# Editing a nanobody against a Methylobacterium DUF1488 protein

The most distinctive residue at this site was an arginine, set on a helix between a second arginine and a tyrosine. Arginine offers a binder both a charged tip to pair with and a long stem to lean on. This one belonged to the target, a DUF1488 domain-containing protein from Methylobacterium.

Target sequence: MALESYAASSSAVIDRETGAHVRFAMLDGDALVPCRVTFEALHHLFAVEGQPFDPLDLFRRYRLVVEDAAAEKHEREGATDGWIHLDDADFG

Starting nanobody: QLQLQESGPGLVKPSETLSLTCTVSGGSVSNEYYAWGWIRQPPGKGLEWIGDIDAEDFALYNPSLENRVTISVDTSKNQFSLKLSSVTAADTAVYYCAREDLRGPRPNSFDVRGQGTLVTVSS

Backbone model:
Amino acid sequence: MALESYAASSSAVIDRETGAHVRFAMLDGDALVPCRVTFEALHHLFAVEGQPFDPLDLFRRYRLVVEDAAAEKHEREGATDGWIHLDDADFG
Amino acid sequence: QLQLQESGPGLVKPSETLSLTCTVSGGSVSNEYYAWGWIRQPPGKGLEWIGDIDAEDFALYNPSLENRVTISVDTSKNQFSLKLSSVTAADTAVYYCAREDLRGPRPNSFDVRGQGTLVTVSS
Repeated sequence: MALESYAASSSAVIDRETGAHVRFAMLDGDALVPCRVTFEALHHLFAVEGQPFDPLDLFRRYRLVVEDAAAEKHEREGATDGWIHLDDADFG
Repeated sequence: QLQLQESGPGLVKPSETLSLTCTVSGGSVSNEYYAWGWIRQPPGKGLEWIGDIDAEDFALYNPSLENRVTISVDTSKNQFSLKLSSVTAADTAVYYCAREDLRGPRPNSFDVRGQGTLVTVSS
């Protein structure tokens, strides 16, 4: 069952609980699946070294890559405590 | 075979706008997996990233230049462009257009770039 995009970049937010993730959602059919990706992973995807960019801007730039990684992890292992958690190890 | 070719004036007067176009052949500027960007190399210095734009018309710019730079796409001509306003002698450089693979595992480099074009800012 492939996850699908819920909304473009407009629903993504800084995860205030962790302070280190962008939080977003995907769809599994009609069900929302909460997802989060570390700032570190987003910065490693960005090709320009050493530039501090807003993590939400990086998420928007790499949204397709991040959503593909979330869908792939969901297919492989399902959610953990109802979430899909992404870090550097999930890219590549 | 993807090819990128820069075009535009080689000489620009101080305070005016530097304008370059990159023509893409063998691929599409609308491809969602790529961003299209500009880098430059001032004489005797290293490469400097200027910015890039993706298929959703979302641009990212080098913060040191962002108040002077605009990158845009013309999908009907399969081209993207650079405008850099209020130029000075410090903007003299070889300018390259380039493609970034947004799914690639290799940050810090473009996978394809043009041959480059020298732009001189001079009275």

All structures and outcomes here were computed rather than measured, so real binding may differ. A script chose the edits, and each variant was compared with the best design so far, called the baseline. Residues are numbered sequentially along each chain, without an antibody numbering scheme.

## 1. D54→S and F58→D

The CDR2 edits D54→S and F58→D gave a predicted loss. Together they moved a negative charge along the loop and removed an aromatic ring. Neither the starting nanobody nor this variant could be placed reliably on the target, so no contacts explained the difference. The start remained the baseline.

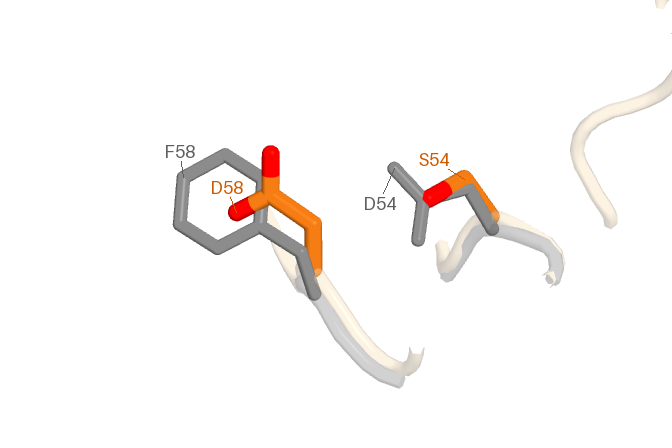
D54→S and F58→D, with the old binder laid onto the new pose, old side chains in gray and new ones in orange; target residues, blue in close-ups, are too distant to appear. These views use one predicted model apiece and draw its polar contacts as dashes; the discussion ignores those that don't recur across predictions.

## 2. P107→R

P107→R, in CDR3, brought a predicted gain and was carried forward. The nanobody now had a credible position on the target, with its R107 lying against target H44 and E49. Proline is compact and restricts the backbone, whereas arginine has reach and a charge suited to a nearby glutamate. Either the new contacts or the freer backbone could have helped.

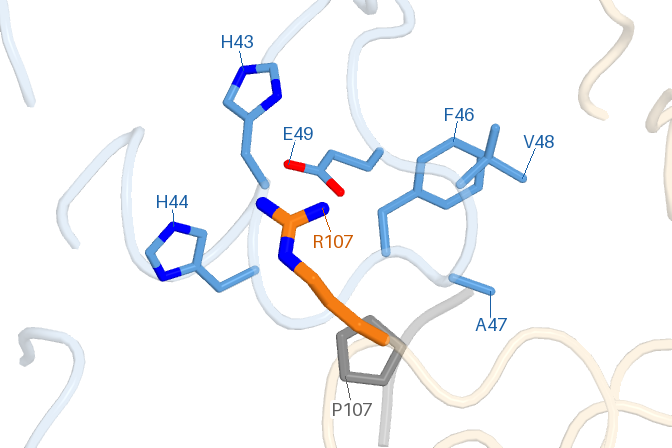
P107→R with target H43, H44, F46, A47, V48 and E49.

## 3. L102→V and R103→Q

A large predicted loss followed L102→V and R103→Q in CDR3. In the baseline, binder L102 rested against target R61 and Y62, and binder R103 against target V65. The variant had no dependable placement. Both replacements were shorter and may have failed to reach the helical surface, though their effects could not be separated.

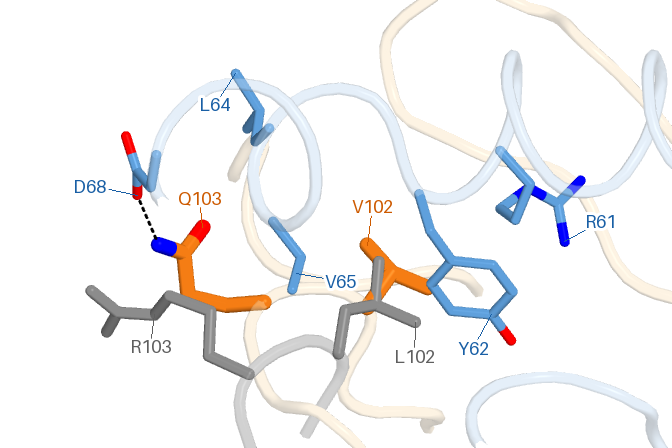
L102→V and R103→Q with target R61, Y62, L64, V65 and D68.

## 4. E32→W and A59→W

Combining E32→W in CDR1 with A59→W in CDR2 produced a large predicted loss. Binder E32 had leaned on target L64, while binder A59 had only grazed target R61. With the tryptophans in place, the docking became uncertain. Tryptophan can pack well against leucine or arginine, but one or both rings may have been too bulky here.

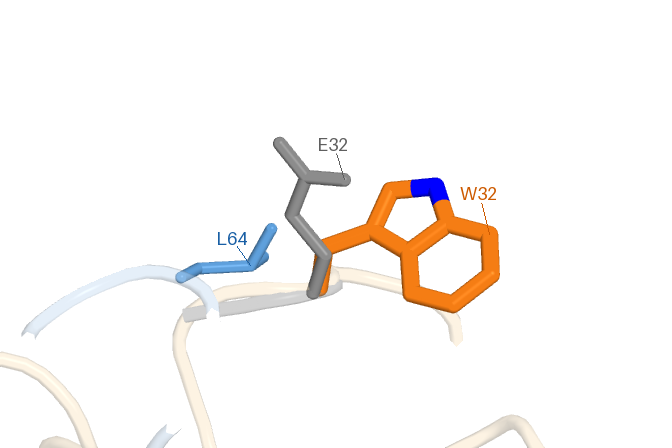
E32→W beside target L64, with the variant laid onto the earlier design's pose.

## 5. D54→S and E100→L

D54→S in CDR2 and E100→L in CDR3 left the prediction essentially unchanged, and neither was kept. Binder D54 had formed a salt bridge with target R61; serine replaced this with a hydrogen bond and preserved the packing. Binder E100 had contacted target A47 and hydrogen-bonded to target Y62, whereas leucine only brushed R61.

Elsewhere, binder D52 gained a backbone hydrogen bond with target R61, binder F58 settled against that same arginine, and framework P63 met target F53. These additions may have offset what was given up.

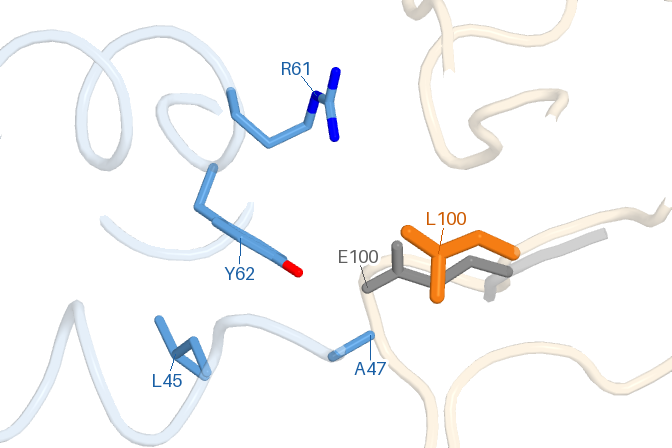
E100→L with target L45, A47, R61 and Y62.

## 6. L102→P and S109→Y

The CDR3 pair L102→P and S109→Y caused a large predicted loss. Binder L102 had sat against target R61 and Y62, and binder S109 had lightly touched target A47, but the variant could not be docked with confidence. Proline may have distorted the loop while removing leucine's packing. That reading fitted variant 3, although the bulky tyrosine could also have been responsible.

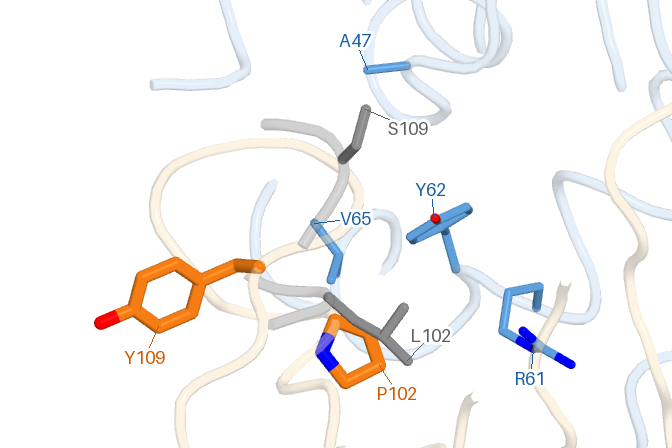
L102→P and S109→Y with target A47, R61, Y62 and V65.

## 7. G104→A

On its own, G104→A in CDR3 made no appreciable difference to the prediction, so the baseline kept glycine. Neither residue made a consistent contact with the target, although neighboring binder P105 came to rest on target L45. The loop seemed to tolerate a methyl group here without profiting from it.

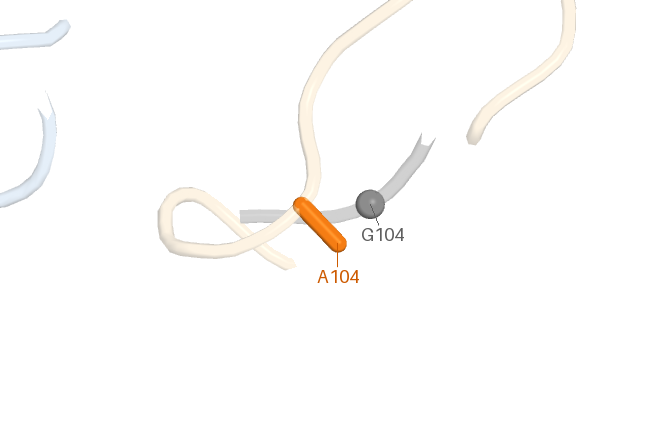
G104→A, with no target residue near enough to be drawn.

## 8. A59→V and N108→Y

A59→V in CDR2 and N108→Y in CDR3 led to a predicted loss. The original residues had made only glancing contacts, binder A59 with target R61 and binder N108 with target A47. Enlarging both left the nanobody's position unresolved. Taken with variant 4, this suggested limited room at position 59, though neither variant tested that position alone.

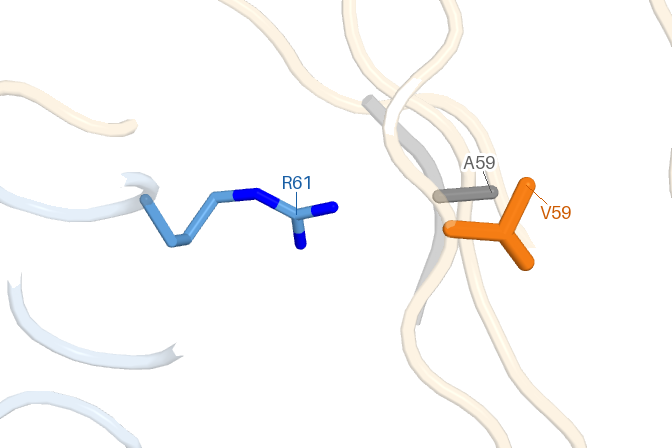
A59→V beside target R61.

## 9. F58→D

Made alone, the CDR2 edit F58→D resulted in a large predicted loss. Binder F58 had packed against target D57 and R60 and made a backbone hydrogen bond with target R61. With aspartate there, no reliable complex emerged.

This time the loss belonged to a single edit. The likely reason was that it removed a broad packing surface and put a negative charge beside target D57. The nearby arginines were apparently not enough to make an acid welcome.

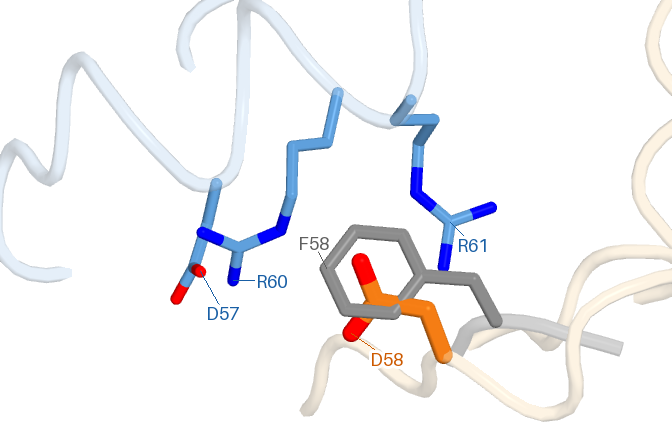
F58→D with target D57, R60 and R61.

## 10. G104→A and P105→R

G104→A and P105→R in CDR3 yielded a predicted gain, and both entered the baseline. Neither original residue had held a lasting contact. Binder A104 now skimmed target L45 and V65, while binder R105 lay along target V65, A69 and F91 and formed salt bridges with target D68 and E72.

Binder E56 also gained a salt bridge with target R60, and binder R107 reached target A47, while binder E32 lost its packing against target L64. Since G104→A alone had been neutral, the arginine probably supplied the benefit, matching its stem to a nonpolar patch and its tip to the adjacent acids.

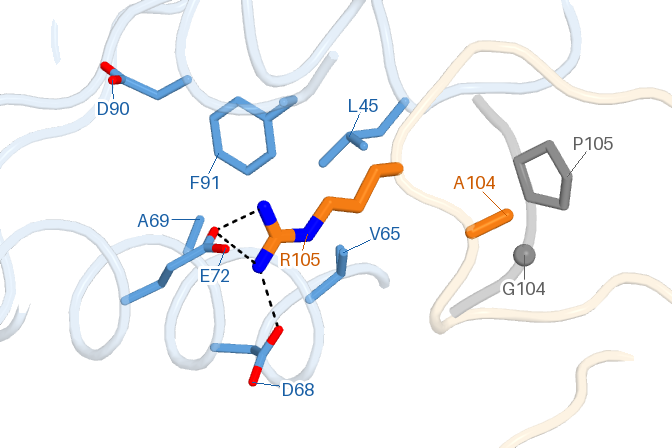
G104→A and P105→R with target L45, V65, D68, A69, E72 and F91, the old binder laid onto the new pose.

## 11. A35→L and R107→P

Pairing A35→L in CDR1 with the CDR3 reversion R107→P gave a predicted loss. Binder R107 had packed against target H44 and A47, shared a backbone-to-backbone hydrogen bond with H44, and formed a salt bridge with target E49. Proline maintained none of this. The salt bridge from binder E56 to target R60 and the hydrogen bond from binder E100 to target Y62 also disappeared.

Binder L35 engaged target R61 more fully than alanine had, and binder E32 and F58 gained packing against target L64 and R61, respectively. Losing the arginine probably outweighed these additions, consistent with variant 2.

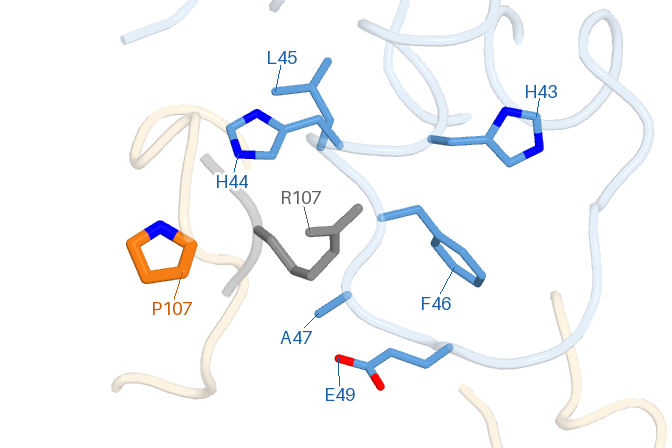
R107→P with target H43, H44, L45, F46, A47 and E49.

## 12. F58→D and R106→L

With F58→D in CDR2 and R106→L in CDR3, the predicted loss was large. Binder F58 had still been engaging target D57, R60 and R61, while binder R106 had only skirted target H44, L45, F91 and G92. The variant found no convincing placement. F58→D had done comparable damage alone, so this said little about position 106.

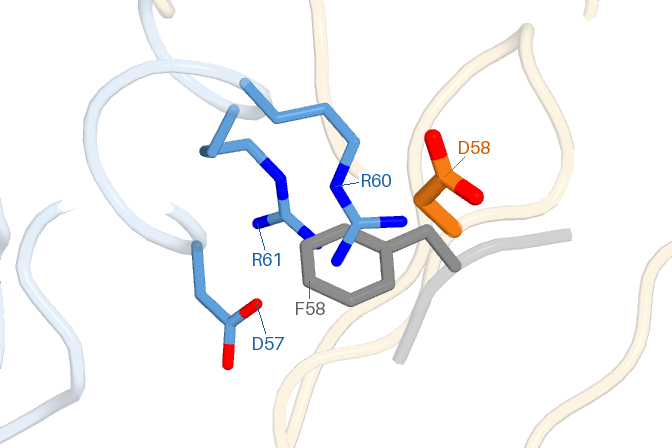
F58→D beside target D57, R60 and R61.

## 13. A104→L and R105→Y

A predicted loss came from A104→L and R105→Y in CDR3. Binder L104 merely grazed target L45 and lacked alanine's light touch on target V65. Binder Y105 rested on target F91 and G92, but gave up arginine's packing against target V65 and A69 and its salt bridges with D68 and E72. A neutral ring seemed a poor substitute near those acids, though the leucine may have contributed.

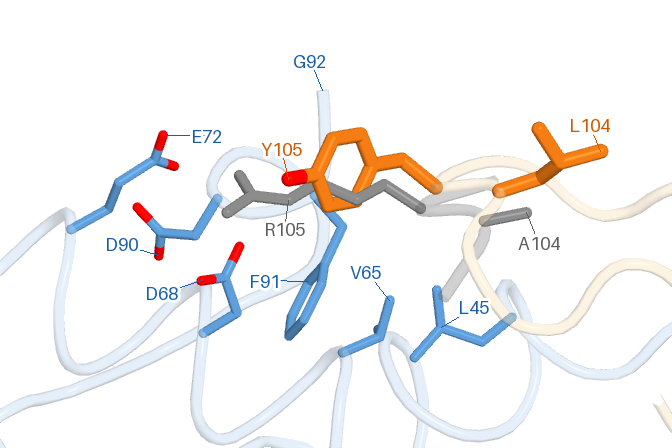
A104→L and R105→Y with target L45, V65, D68, E72, F91 and G92.

## 14. E56→D and R105→L

E56→D in CDR2 and R105→L in CDR3 ended in a predicted loss. The shorter binder D56 scarcely reached target R60, with which glutamate had formed a salt bridge. Of arginine's partners, binder L105 retained only target F91. Binder R107 gained a hydrogen bond to the backbone of target H44, apparently too little to compensate. Both edits removed charge pairing, and the resemblance to variant 13 pointed toward position 105.

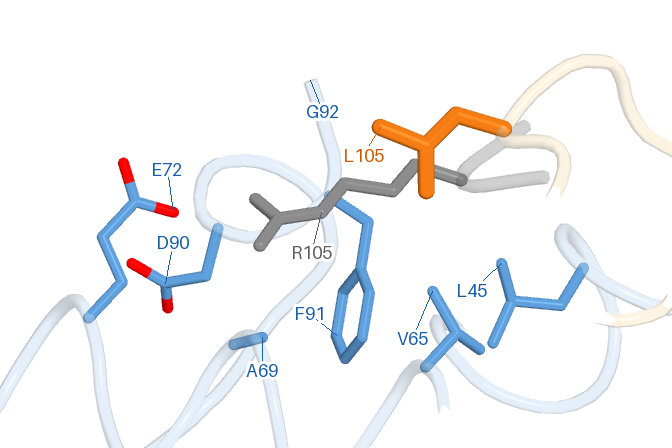
R105→L with target L45, V65, A69, E72, D90, F91 and G92.

## 15. E32→N and S109→A

E32→N in CDR1 and S109→A in CDR3 delivered a predicted gain and were both kept. Binder N32 only brushed target L64, as glutamate had. Binder A109 made a faint contact with target A47 where serine had made no consistent one, and binder A35 now packed against target R61. Removing a charge and a hydroxyl may have made the interface edge easier to bury, but these modest contact changes did not clearly explain the gain.

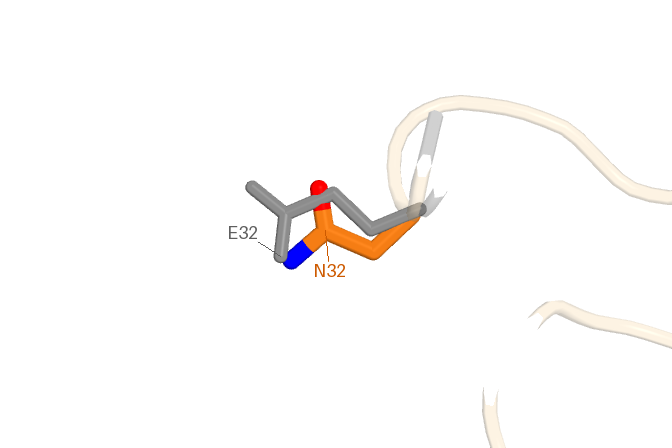
E32→N, with no target residue close enough to be shown.

## 16. E56→D and N108→F

Together, E56→D in CDR2 and N108→F in CDR3 produced a predicted gain and joined the baseline. Binder N108 had lacked a stable partner, whereas F108 lay against target V48 and Q51. Binder D56 again gave up the salt bridge with target R60.

The nanobody also shifted on the target. Its framework W49 left target F46, V48 and F53 for Q51, its framework P63 met target P52, and its R105 hydrogen-bonded to the backbone of target F91. A ring covering the target loop was the more plausible source of the gain, but neither edit was tested alone. The similar tyrosine in variant 8 had accompanied a loss, so the partner edit, the baseline or the extra hydroxyl may have mattered.

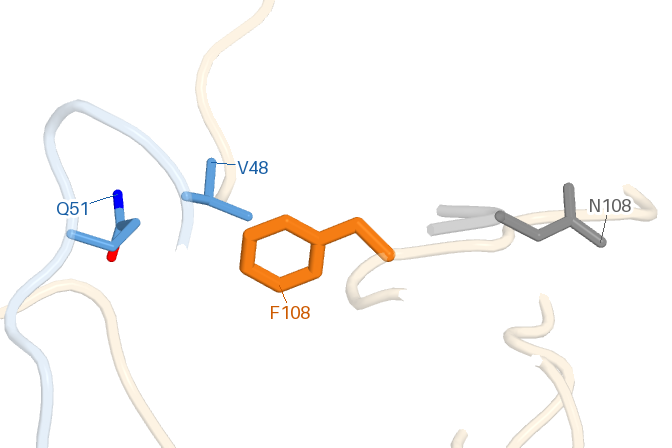
N108→F with target V48 and Q51, the old binder laid onto the new pose.

## 17. L60→Q and F108→M

L60→Q in CDR2 and F108→M in CDR3 brought a large predicted loss and were discarded. Binder L60 had spanned target D57 and R61, while glutamine contacted only R61. Binder M108 kept target V48 but lost Q51. It added a backbone hydrogen bond with target Y62, and binder R105 gained packing against target V65. Replacing a branched nonpolar side chain and a flat ring with flexible chains may have loosened the fit at either position.

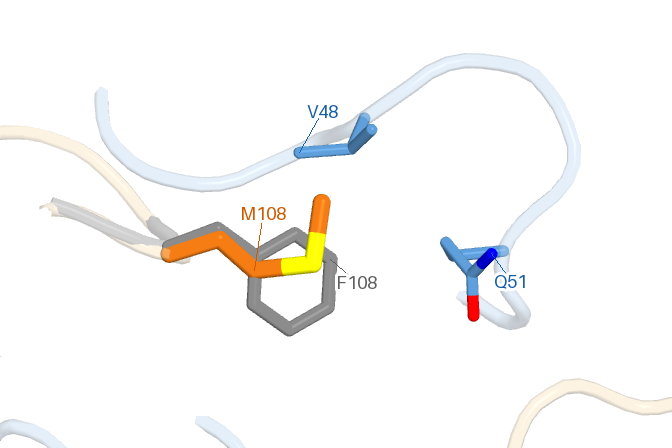
F108→M with target V48 and Q51.

## The resulting design

Variant 16 was the best overall, a large predicted gain over the start, and its interface was modelled with confidence. It carried E32→N, E56→D, G104→A, P105→R, P107→R, N108→F and S109→A.

Final nanobody: QLQLQESGPGLVKPSETLSLTCTVSGGSVSNNYYAWGWIRQPPGKGLEWIGDIDADDFALYNPSLENRVTISVDTSKNQFSLKLSSVTAADTAVYYCAREDLRARRRFAFDVRGQGTLVTVSS

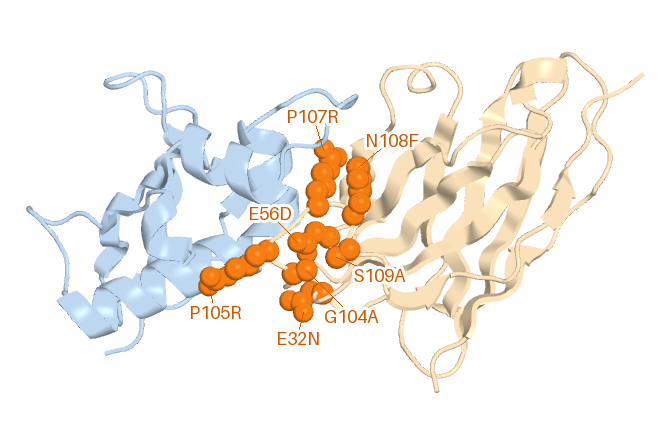
The whole final complex, with the target in pale blue, the binder in pale orange and side chains that differ from the start as orange spheres.

## What this target wanted from a binder

The predictions favored surrounding target R61 with both acids and nonpolar side chains. Binder D52 and D54 paired with its charge, while A35, L60 and L102 packed around it. Nearby, binder F58 covered target D57 and R60, binder Y33 met target L64, and binder E100 hydrogen-bonded to target Y62. The acids at 54 and 100 appeared negotiable, since replacing them together had been neutral.

In CDR3, the predictions favored arginine at 105 and 107, although their partners changed along the way. In the final model, binder R105 engaged target F91 through packing and a hydrogen bond to its backbone, and binder R107 lay against target F46, V48, L58 and Y62. Their reach may therefore have mattered as much as their charge. Binder F108 and framework W49 and P63 covered the target loop at V48, Q51 and P52.

The clearest things to avoid were aspartate at binder position 58 and proline at 107. Paired edits argued more tentatively against shortening L102 or R103, enlarging A59, putting a neutral residue at 105, or trading L60 and F108 for more flexible side chains.